The target is a Fis family transcriptional regulator from Burkholderiaceae, and the sequence shown may be only one domain of it.

Target sequence: MVAACRASLPALSATIVPLSSPVSSMSRSSFRSASRRTSRKPRTREQLLPLPASKVRALSLEHHLALTALRGGHGSVEQMSVLLKVVYLVYFMAQAVHDPVDPGLLRTAEAALQCCGLRGHHQGCWTLSEADHDVLAQVLTLHDGQLGALPSFRYADGWARIHAFLASDAQSPLPDPADA

Starting nanobody sequence: QVQLQESGGGLVQAGGSLRLSCAASGRISSNYYMGWFRQAPGKEREFVATISLSDGSTYYTDSVKGRFTISRDNAKNTVYLQMNSLKPDDTAVYYCAAYEYRLLRALFSPLEYYWGQGTQVTVSS

Folding the sequences together gives this model.
Amino acid sequence: MVAACRASLPALSATIVPLSSPVSSMSRSSFRSASRRTSRKPRTREQLLPLPASKVRALSLEHHLALTALRGGHGSVEQMSVLLKVVYLVYFMAQAVHDPVDPGLLRTAEAALQCCGLRGHHQGCWTLSEADHDVLAQVLTLHDGQLGALPSFRYADGWARIHAFLASDAQSPLPDPADA
Amino acid sequence: QVQLQESGGGLVQAGGSLRLSCAASGRISSNYYMGWFRQAPGKEREFVATISLSDGSTYYTDSVKGRFTISRDNAKNTVYLQMNSLKPDDTAVYYCAAYEYRLLRALFSPLEYYWGQGTQVTVSS
């Protein structure tokens, strides 16, 4: 018996409604203006400072609420997207300043979200175990430190790298264990 | 392009066992999943079990956990579904599926599946 036809099923993903104005994406006009010029242009004072403290608190709250929602069974594709992007931001921002963040922790967090995503897409259940929650909480705590300490251009560059990854064919931006 | 061929379906008494096979031809990269879905008459196709071709992780729907086991033979590009303690509610056409799952991309785009033609499993009471 000869098989297989490629068939598309509709995505289980709901239409993505942006969270209330993500702070990082709102600085894009500054970056678009700079894209027609070389990176030699001096960075602005705002770019050399961390994000304003009020923005850091708002981002941290958003991230930790997303984690709580998934742990409590009230999450969705939206919370998954937030948390996965934070895992990758931690990696990119640490790499940019040669911070030796453990890639094993980040791979474990990615795997936890992978399992959550498979359950969500196949069974409609977007939940995390207690152990997976604790791994992701460690990642969020690392990111809180990055947001409070690193220049805001590092955060913007981290988002640019996420967008470049989305345009690529790569499975993950994290290094494989064999390469590490 | 990937082609999938199921085998092993049939008629069995409740409490009995069957083993389904799905052989893949063509290139399947290690970042794919292979698994089984089923469709009973008048119902939507539903997920049964899947296995990662990269690390062998398995996932099951709740109604089959403990009764069904998915496994793979990478040398033959073949996955198996061992179905024990079969119930009349397990009666369906079982479809093998192969698909790539990239987590971040899957959150924003439909999954694209390669499907087999299906094999009938009938569990009589």
């Amino acid at each position: 018996m000869v098989a297989a036809c490629r068939a598309s099923l509709p995505a289980l993903s709901a239409t993505i409604v942006p969270l209330s104005s993500p702070v990082s994406s709102m600085s894009r006009s500054s970056f678009r203006s700079a894209s027609r010029r070389t990176s030699r242009k001096p960075r602005t004072r705002e770019q050399l400072l961390p994000l304003p403290a009020s923005k850091v608190r708002a981002l941290s709250l958003e991230h930790h609420l997303a984690l709580t929602a998934l742990r409590g069974g009230h999450g969705s594709v939206e919370q998954m997207s937030v948390l996965l992007k934070v895992v990758y931001l931690v990696y990119f921002m640490a790499q940019a300043v040669h911070d030796p963040v453990d890639p094993g922790l980040l791979r474990t967090a990615e795997a936890a979200l992978q399992c959550c995503g498979l359950r969500g897409h196949h069974q409609g259940c977007w939940t995390l175990s207690e152990a997976d929650h604790d791994v992701l909480a460690q990642v969020l705590t690392l990111h809180d430190g990055q947001l409070g300490a690193l220049p805001s251009f590092r955060y913007a560059d981290g988002w640019a790298r996420i967008h470049a990854f989305l345009a690529s064919d790569a499975q993950s931006p994290l290094p494989d264990p064999a390469d590490a | 392009q990937v082609q999938l061929q199921e085998s092993g379906g049939g008629l069995v008494q409740a409490g009995g066992s069957l083993r389904l096979s799905c052989a893949a031809s063509g290139r399947i990269s290690s970042n794919y999943y292979m698994g089984w879905f089923r469709q009973a008459p008048g119902k939507e196709r539903e997920f049964v079990a899947t296995i990662s071709l990269s690390d062998g992780s398995t996932y099951y729907t709740d109604s089959v956990k403990g009764r069904f086991t998915i496994s793979r033979d990478n040398a033959k590009n073949t996955v198996y579904l061992q179905m024990n303690s079969l119930k009349p509610d397990d009666t369906a056409v079982y479809y093998c599926a192969a698909y790539e799952y990239r987590l971040l991309r899957a959150l924003f785009s439909p999954l694209e599946y390669y499907w087999g033609q299906g094999t009938q499993v009938t569990v009589s009471s």

Every structure and every outcome here was computed, not measured, so each effect on binding is a prediction.

### Variant 1: positions 59 and 111

The first variant carried two mutations, Tyr59 to Phe in CDR2 and Leu111 to Arg in CDR3. The pair was predicted to be damaging, so the starting design remained the working design. Tyr59 had packed against the target's Cys115 and Leu118, while Leu111 had only grazed the target's Ser8. The changed complex gave no dependable pose, so there were no new contacts to read. Placing a charge where a nonpolar side chain had been may have contributed, but the pair was not separated.

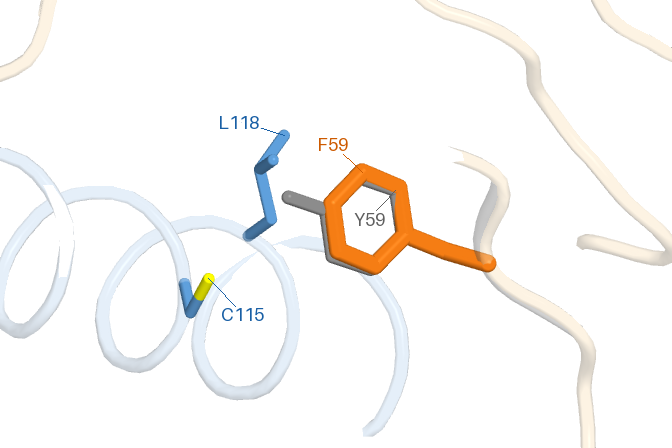
Tyr59 to Phe, laid onto the earlier design's pose, with the old side chain in gray, the new one in orange and the target's Cys115 and Leu118 in blue. The close-ups each come from a single predicted structure, whose polar contacts are dashed; the text follows the consensus of the predictions, so the two can differ.

### Variant 2: positions 59 and 102

Next came Tyr59 to Leu, again in CDR2, with Arg102 to Asn in CDR3. This pair was predicted to be advantageous, and it became the working design. Leu59 kept its packing on the target's Leu118 and exchanged Cys115 for Arg119. Arg102 had packed on Asp169 and used its side chain to hydrogen-bond that residue's backbone; the Asn102 side chain bonded to the backbone of Gln171 instead. The pose shifted, and the binder's Leu103 lost its packing on Gln114. A nonpolar Leu59 plausibly suited the nonpolar Leu118, though the share owed to each mutation is unknown.

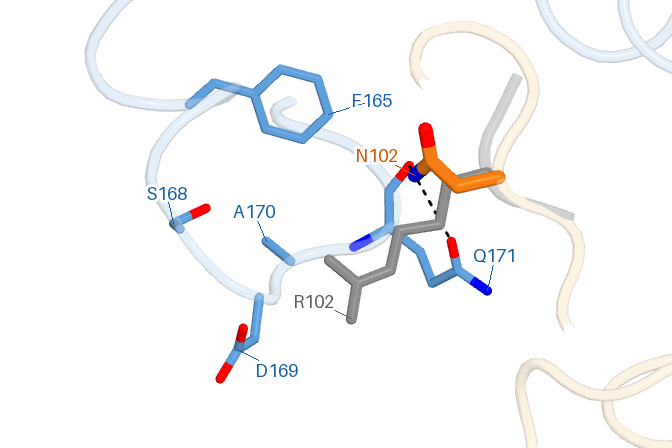
Arg102 to Asn, with the target's Phe165, Ser168, Asp169, Ala170 and Gln171.

### Variant 3: positions 102 and 105

Two CDR3 mutations followed: Asn102 back to Arg, and Arg105 to Ala. Together they were predicted to be tolerated, with no real change, and the working design kept Asn102 and Arg105. Arg102 recovered its side-chain hydrogen bond to the backbone of the target's Asp169 and packed on Gln171. Ala105 made no steady contact, giving up a side-chain bond to the backbone of Ser168. The pose moved again. Leu103 regained Gln114 but lost Met80, and the backbone of the binder's Ala106 bonded to His121. These gains may have offset what the short, uncharged Ala105 could not supply.

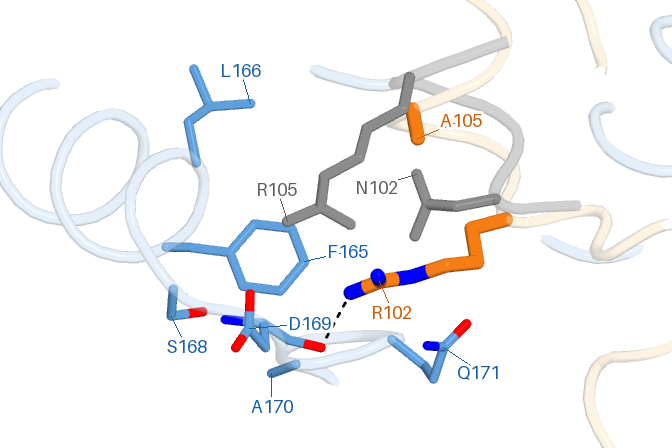
Asn102 to Arg and Arg105 to Ala, with the target's Phe165, Leu166, Ser168, Asp169, Ala170 and Gln171.

### Variant 4: positions 103 and 108

The next mutations, also in CDR3, were Leu103 to Ala and Phe108 to Tyr. They were predicted to be strongly advantageous, and both entered the working design. Leu103 had packed on the target's Met80, Leu84 and Leu113. Ala103 kept Met80, gave up the two leucines, and gained packing on Gln114 plus a hydrogen bond to it from its own backbone. Tyr108 moved its packing from Ile16 to Leu166, and the binder's Glu100 now packed on Gln171. The smaller Ala103 may have let the loop sit closer to Gln114, but Tyr108 arrived with it and could share the credit.

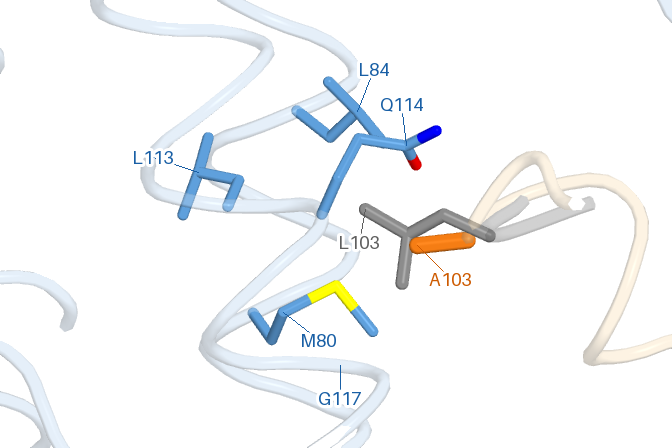
Leu103 to Ala, with the target's Met80, Leu84, Leu113, Gln114 and Gly117.

### Variant 5: positions 107 and 113

Here Leu107 became Met and Tyr113 became His, both in CDR3. The variant was predicted to be damaging and was set aside. Met107 held on to the target's Val77 and added Ser81, so its contacts did not account for the result. Tyr113 had hydrogen-bonded to His121, whereas His113 merely brushed His121 and His122. Losing that polar contact is the likelier reason, though the two mutations were never tested apart.

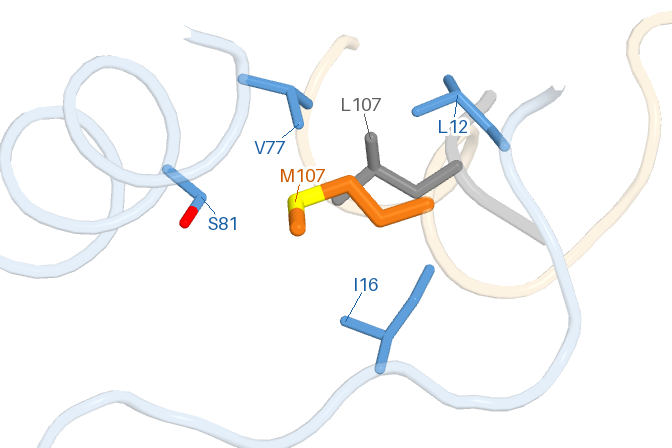
Leu107 to Met, with the target's Leu12, Ile16, Val77 and Ser81.

### Variant 6: positions 101 and 107

Tyr101 to Val was paired with Leu107 to Ile, again in CDR3. The prediction was strongly damaging, and the working design did not change. Tyr101 had packed on the target's Gln114 and Leu118, bonded to Gln114 through its backbone, and bonded to the backbone of Leu118 through its side chain. Val101 only skimmed those two residues. Ile107, by contrast, kept Val77 and added Ser13 and Ser81. Valine has neither an aromatic ring nor a hydroxyl, which probably explains much of the loss.

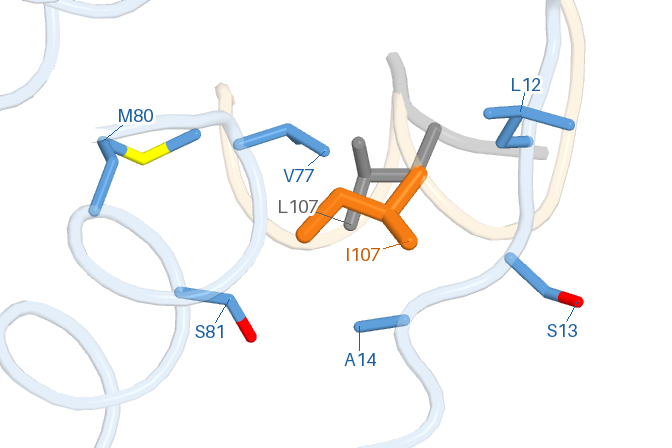
Leu107 to Ile, with the target's Leu12, Ser13, Ala14, Val77, Met80 and Ser81.

### Variant 7: positions 108 and 113

This variant combined Tyr108 to Trp with Tyr113 to Phe. It was predicted to be damaging, so both tyrosines stayed. Trp108 lost the packing on the target's Leu166 and found no steady partner. Phe113 only grazed His121 and His122, without the earlier hydrogen bond to His121. Elsewhere, Glu100 lost Gln171, the backbone of Tyr101 lost its bond to Gln114, and Asn102 lost a bond to Tyr88. Phenylalanine lacks tyrosine's hydroxyl, which could explain the missing bond at position 113.

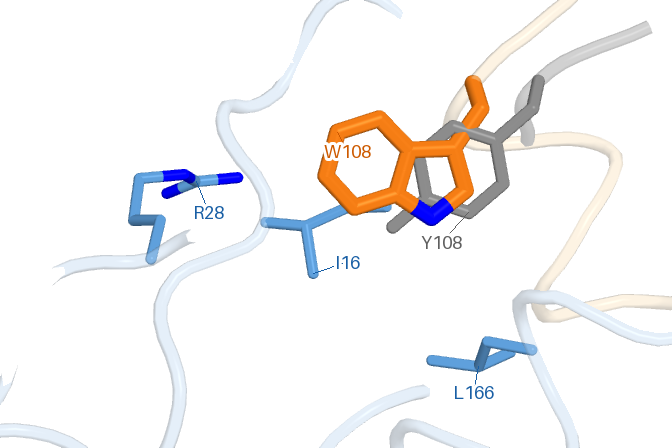
Tyr108 to Trp, with the target's Ile16, Arg28 and Leu166.

### Variant 8: positions 54, 99 and 101

Three mutations came together: Ser54 to Trp in CDR2, and Tyr99 to Ser and Tyr101 to Thr in CDR3. The trio was predicted to be strongly damaging, and the working design stood. Ser54 had made no steady contact, and Tyr99 had only touched the target's Leu118 and His122. Tyr101 had been the well-anchored one, at Gln114 and Leu118. No trustworthy pose emerged for the variant. Threonine keeps a hydroxyl but is much smaller and has no ring, so position 101 is a reasonable suspect, not a proven one.

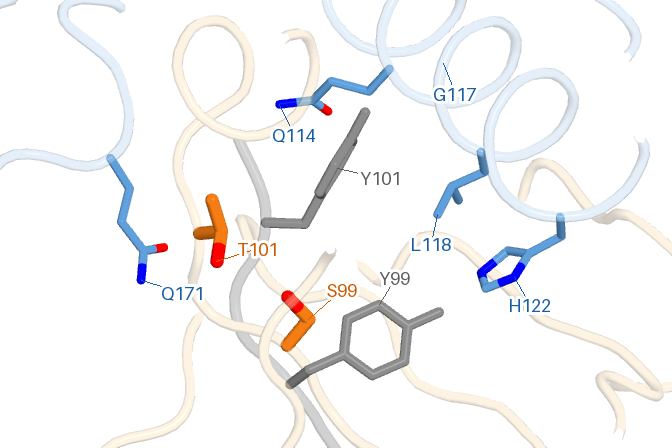
Tyr99 to Ser and Tyr101 to Thr, with the target's Gln114, Gly117, Leu118, His122 and Gln171.

### Variant 9: positions 59, 101 and 104

Leu59 to Phe was tried with Tyr101 to Val and Leu104 to Met. This too was predicted to be strongly damaging, and nothing was carried forward. In the working design, Leu59 packed on the target's Leu118 and Arg119, Tyr101 held Gln114 and Leu118, and Leu104 packed among Ser81, Leu84, Lys85, Tyr88 and Leu166. The model reached no reliable pose to compare with that. The loss of the ring and hydroxyl at position 101 may again have mattered, but three changes at once leave the blame open.

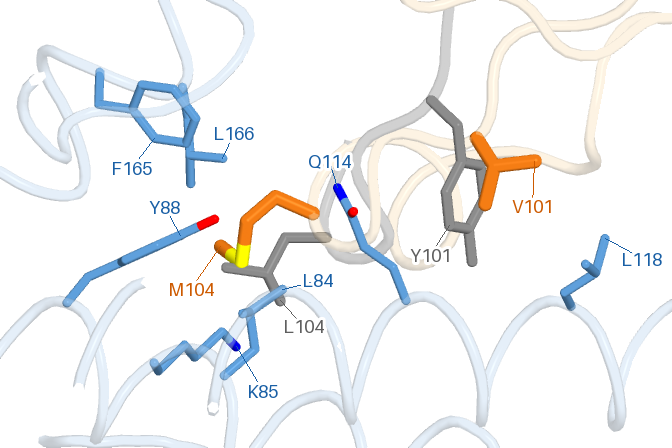
Tyr101 to Val and Leu104 to Met, with the target's Leu84, Lys85, Tyr88, Gln114, Leu118, Phe165 and Leu166.

### Variant 10: positions 55, 58 and 105

Asp55 to Ser and Thr58 to Met, both in CDR2, were joined by Arg105 to Lys in CDR3. The set was predicted to be advantageous, and all three mutations entered the working design. Ser55 and Met58 brushed the target's Ala111 and Cys115 just as their predecessors had. Lys105 kept the side-chain hydrogen bonds to the backbones of Phe165, Ser168 and Ala170, kept its packing on Phe165, and added Leu166. Tyr108 lost Leu166. Lysine preserves arginine's positive charge, which fits the retained bonds, but the contacts do not show which mutation brought the gain.

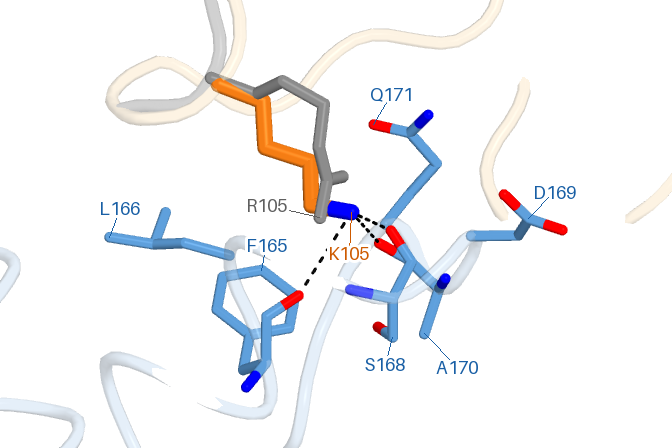
Arg105 to Lys, with the target's Phe165, Leu166, Ser168, Asp169, Ala170 and Gln171.

### Variant 11: positions 52 and 111

Ser52 to Asn in CDR2 was coupled with Leu111 to Ile in CDR3. The pair was predicted to be tolerated, with nothing gained, so the working design was kept. Position 52 made no steady contact before or after. Ile111 packed on the target's His121, which Leu111 had only touched, while Ala103 lost its packing on Gln114. Leucine and isoleucine are similar in size and both nonpolar, which may be why so little changed.

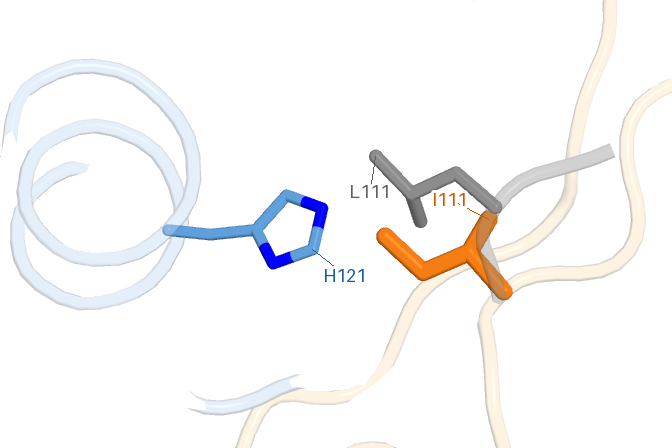
Leu111 to Ile, with the target's His121.

### Variant 12: positions 58, 101 and 107

Met58 went to Ser, Tyr101 to Arg and Leu107 to Phe. The combination was predicted to be strongly damaging and was dropped. Met58 had barely met the target's Cys115, Leu107 had packed on Val77, and Tyr101 had held Gln114 and Leu118. No dependable pose came back. Arginine offers length and charge but no aromatic ring, so it was probably a poor stand-in at position 101, although the other two mutations cannot be cleared.

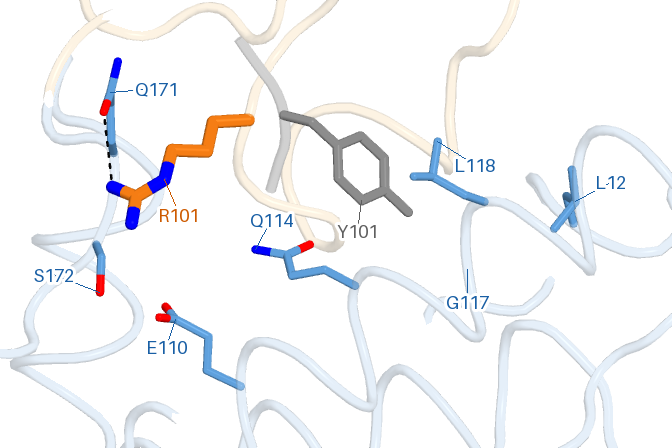
Tyr101 to Arg, with the target's Leu12, Glu110, Gln114, Gly117, Leu118, Gln171 and Ser172.

### Variant 13: positions 102, 103 and 108

Three CDR3 mutations came next: Asn102 to Arg, Ala103 to Leu and Tyr108 to Phe. They were predicted to be strongly damaging, and the working design was unchanged. Arg102 formed side-chain bonds to the backbones of the target's Phe165, Ser168 and Ala170, but lost Asn102's bond to Tyr88. Leu103 packed on Met80, Leu84, Leu113 and Gln114, without Ala103's backbone bond to Gln114. Phe108 only grazed the target. The pose shifted, and Tyr101 lost both its hydrogen bonds. The larger Leu103 may have displaced the loop, so that new contacts did not make up for old ones.

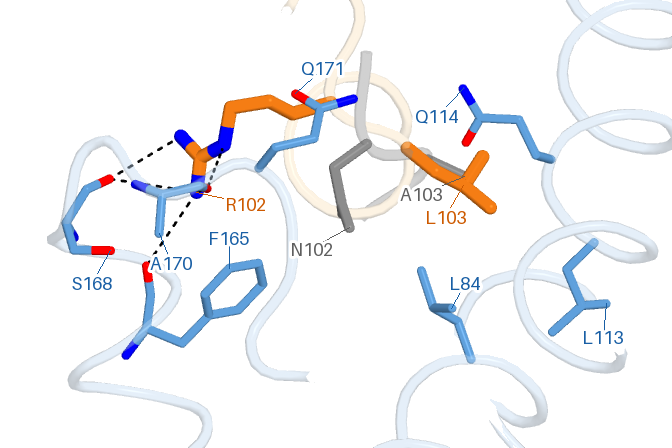
Asn102 to Arg and Ala103 to Leu, with the target's Leu84, Leu113, Gln114, Phe165, Ser168, Ala170 and Gln171.

### Variant 14: positions 52 and 106

Ser52 to Asn returned, this time beside Ala106 to Ser in CDR3. The result was predicted to be tolerated, level with the working design, which was retained. Neither position had a steady target contact before or after. The one recorded loss was Ala103's packing on the target's Gln114. Both were modest changes in size away from the main contacts, which probably left little to disturb.

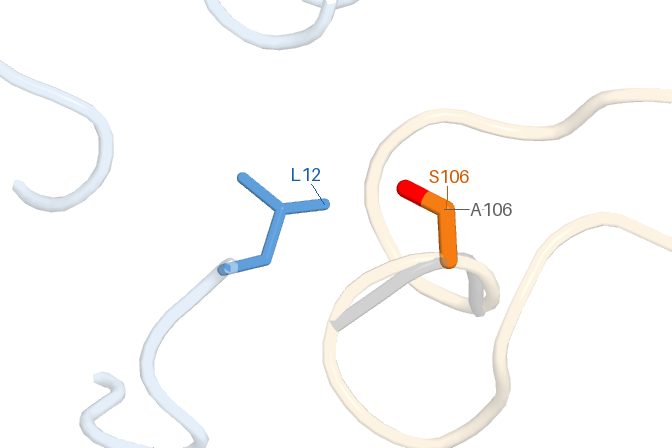
Ala106 to Ser, with the target's Leu12.

### Variant 15: positions 102 and 103

Asn102 to Arg and Ala103 to Leu were then tried without any change at 108. The pair was predicted to be strongly damaging, so Asn102 and Ala103 stayed. Arg102 merely touched the target's Gln171, and Leu103 packed on Leu84, Glu110 and Gln114. The pose shifted: Tyr33 and Thr61 gained hydrogen bonds to Gln114 and Gln123, while the backbones of Tyr60 and Tyr101 lost theirs to Gln123 and Gln114. This showed that the pair was enough for a large loss without Phe108. Added bulk at 103 remains a plausible cause.

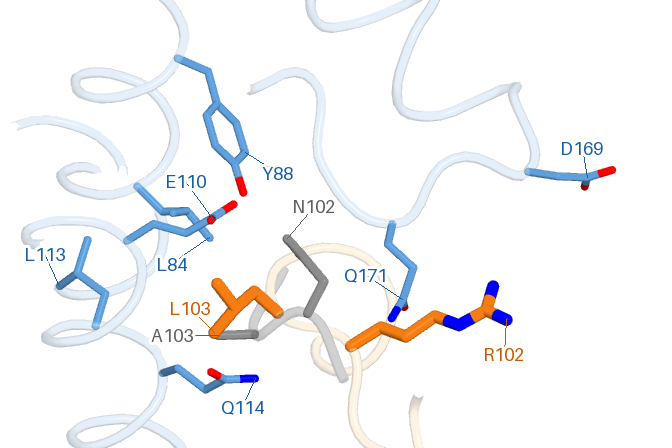
Asn102 to Arg and Ala103 to Leu, with the target's Leu84, Tyr88, Glu110, Leu113, Gln114, Asp169 and Gln171.

### Variant 16: positions 33, 106 and 108

Tyr33 to Ser in CDR1 was combined with Ala106 to Gly and Tyr108 to Trp in CDR3. The trio was predicted to be strongly damaging, and the working design was left as it was. Tyr33 had packed on the target's Leu118, while positions 106 and 108 had no steady contacts to lose. The variant yielded no dependable pose. Serine cannot replace an aromatic ring against Leu118, which may be part of the answer.

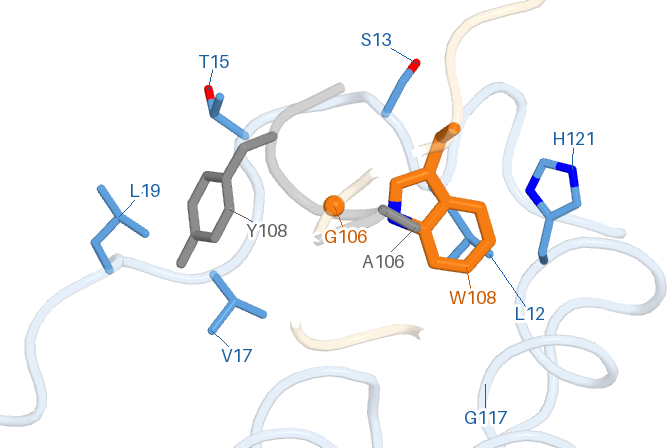
Ala106 to Gly and Tyr108 to Trp, laid onto the earlier design's pose, with the target's Leu12, Ser13, Thr15, Val17, Leu19, Gly117 and His121.

### The overall best

The best design was the one formed at variant 10, predicted to be far better than the start.

Final nanobody sequence: QVQLQESGGGLVQAGGSLRLSCAASGRISSNYYMGWFRQAPGKEREFVATISLSSGSMLYTDSVKGRFTISRDNAKNTVYLQMNSLKPDDTAVYYCAAYEYNALKALYSPLEYYWGQGTQVTVSS

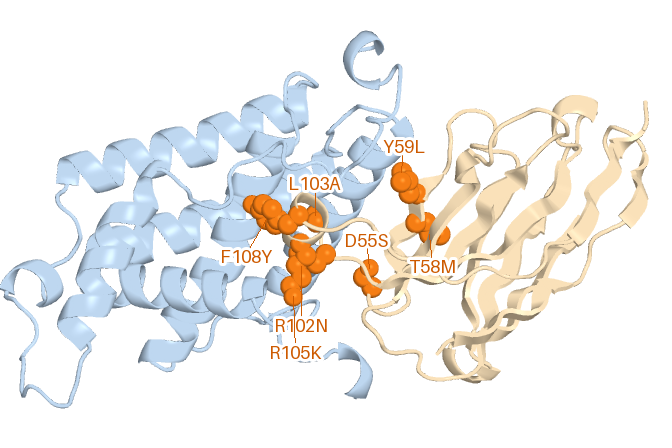
The whole final complex, with the target in pale blue, the binder in pale orange and the side chains that differ from the start as orange spheres.

### What this target wants from a binder

The predictions favor a CDR3 that carries most of the interface. Position 101 calls for tyrosine, which packs on the target's Gln114 and Leu118 and bonds to both; Val, Thr and Arg all appeared in strongly damaging variants, though never alone. Position 103 seems to want a small residue. Ala103 came in with a large gain, and Leu103 returned in two large losses, both times beside Arg102. Asn102 suits the present loop, yet Arg102 was tolerated before position 103 changed.

At 105, a positive side chain reaches the backbones of Phe165, Ser168 and Ala170, though Ala105 was tolerated once, alongside Arg102. Tyr113 looks worth keeping, since both His and Phe lost its bond to His121 in damaging pairs. Leucines at 104 and 107 supply nonpolar packing; their replacements appeared only in damaging variants, always in company. Tyr108 is favored over Trp or Phe, but its contacts do not explain why.

Around the target's Leu118, Tyr33 and Leu59 fit well. Position 111 accepted Ile, while Arg there featured in a damaging pair. Positions 52 and 106 tolerated Asn and Ser, so they offer room for change but little expected gain. Above all, avoid trading Tyr101's anchoring or adding bulk at 103 simply to collect more contacts.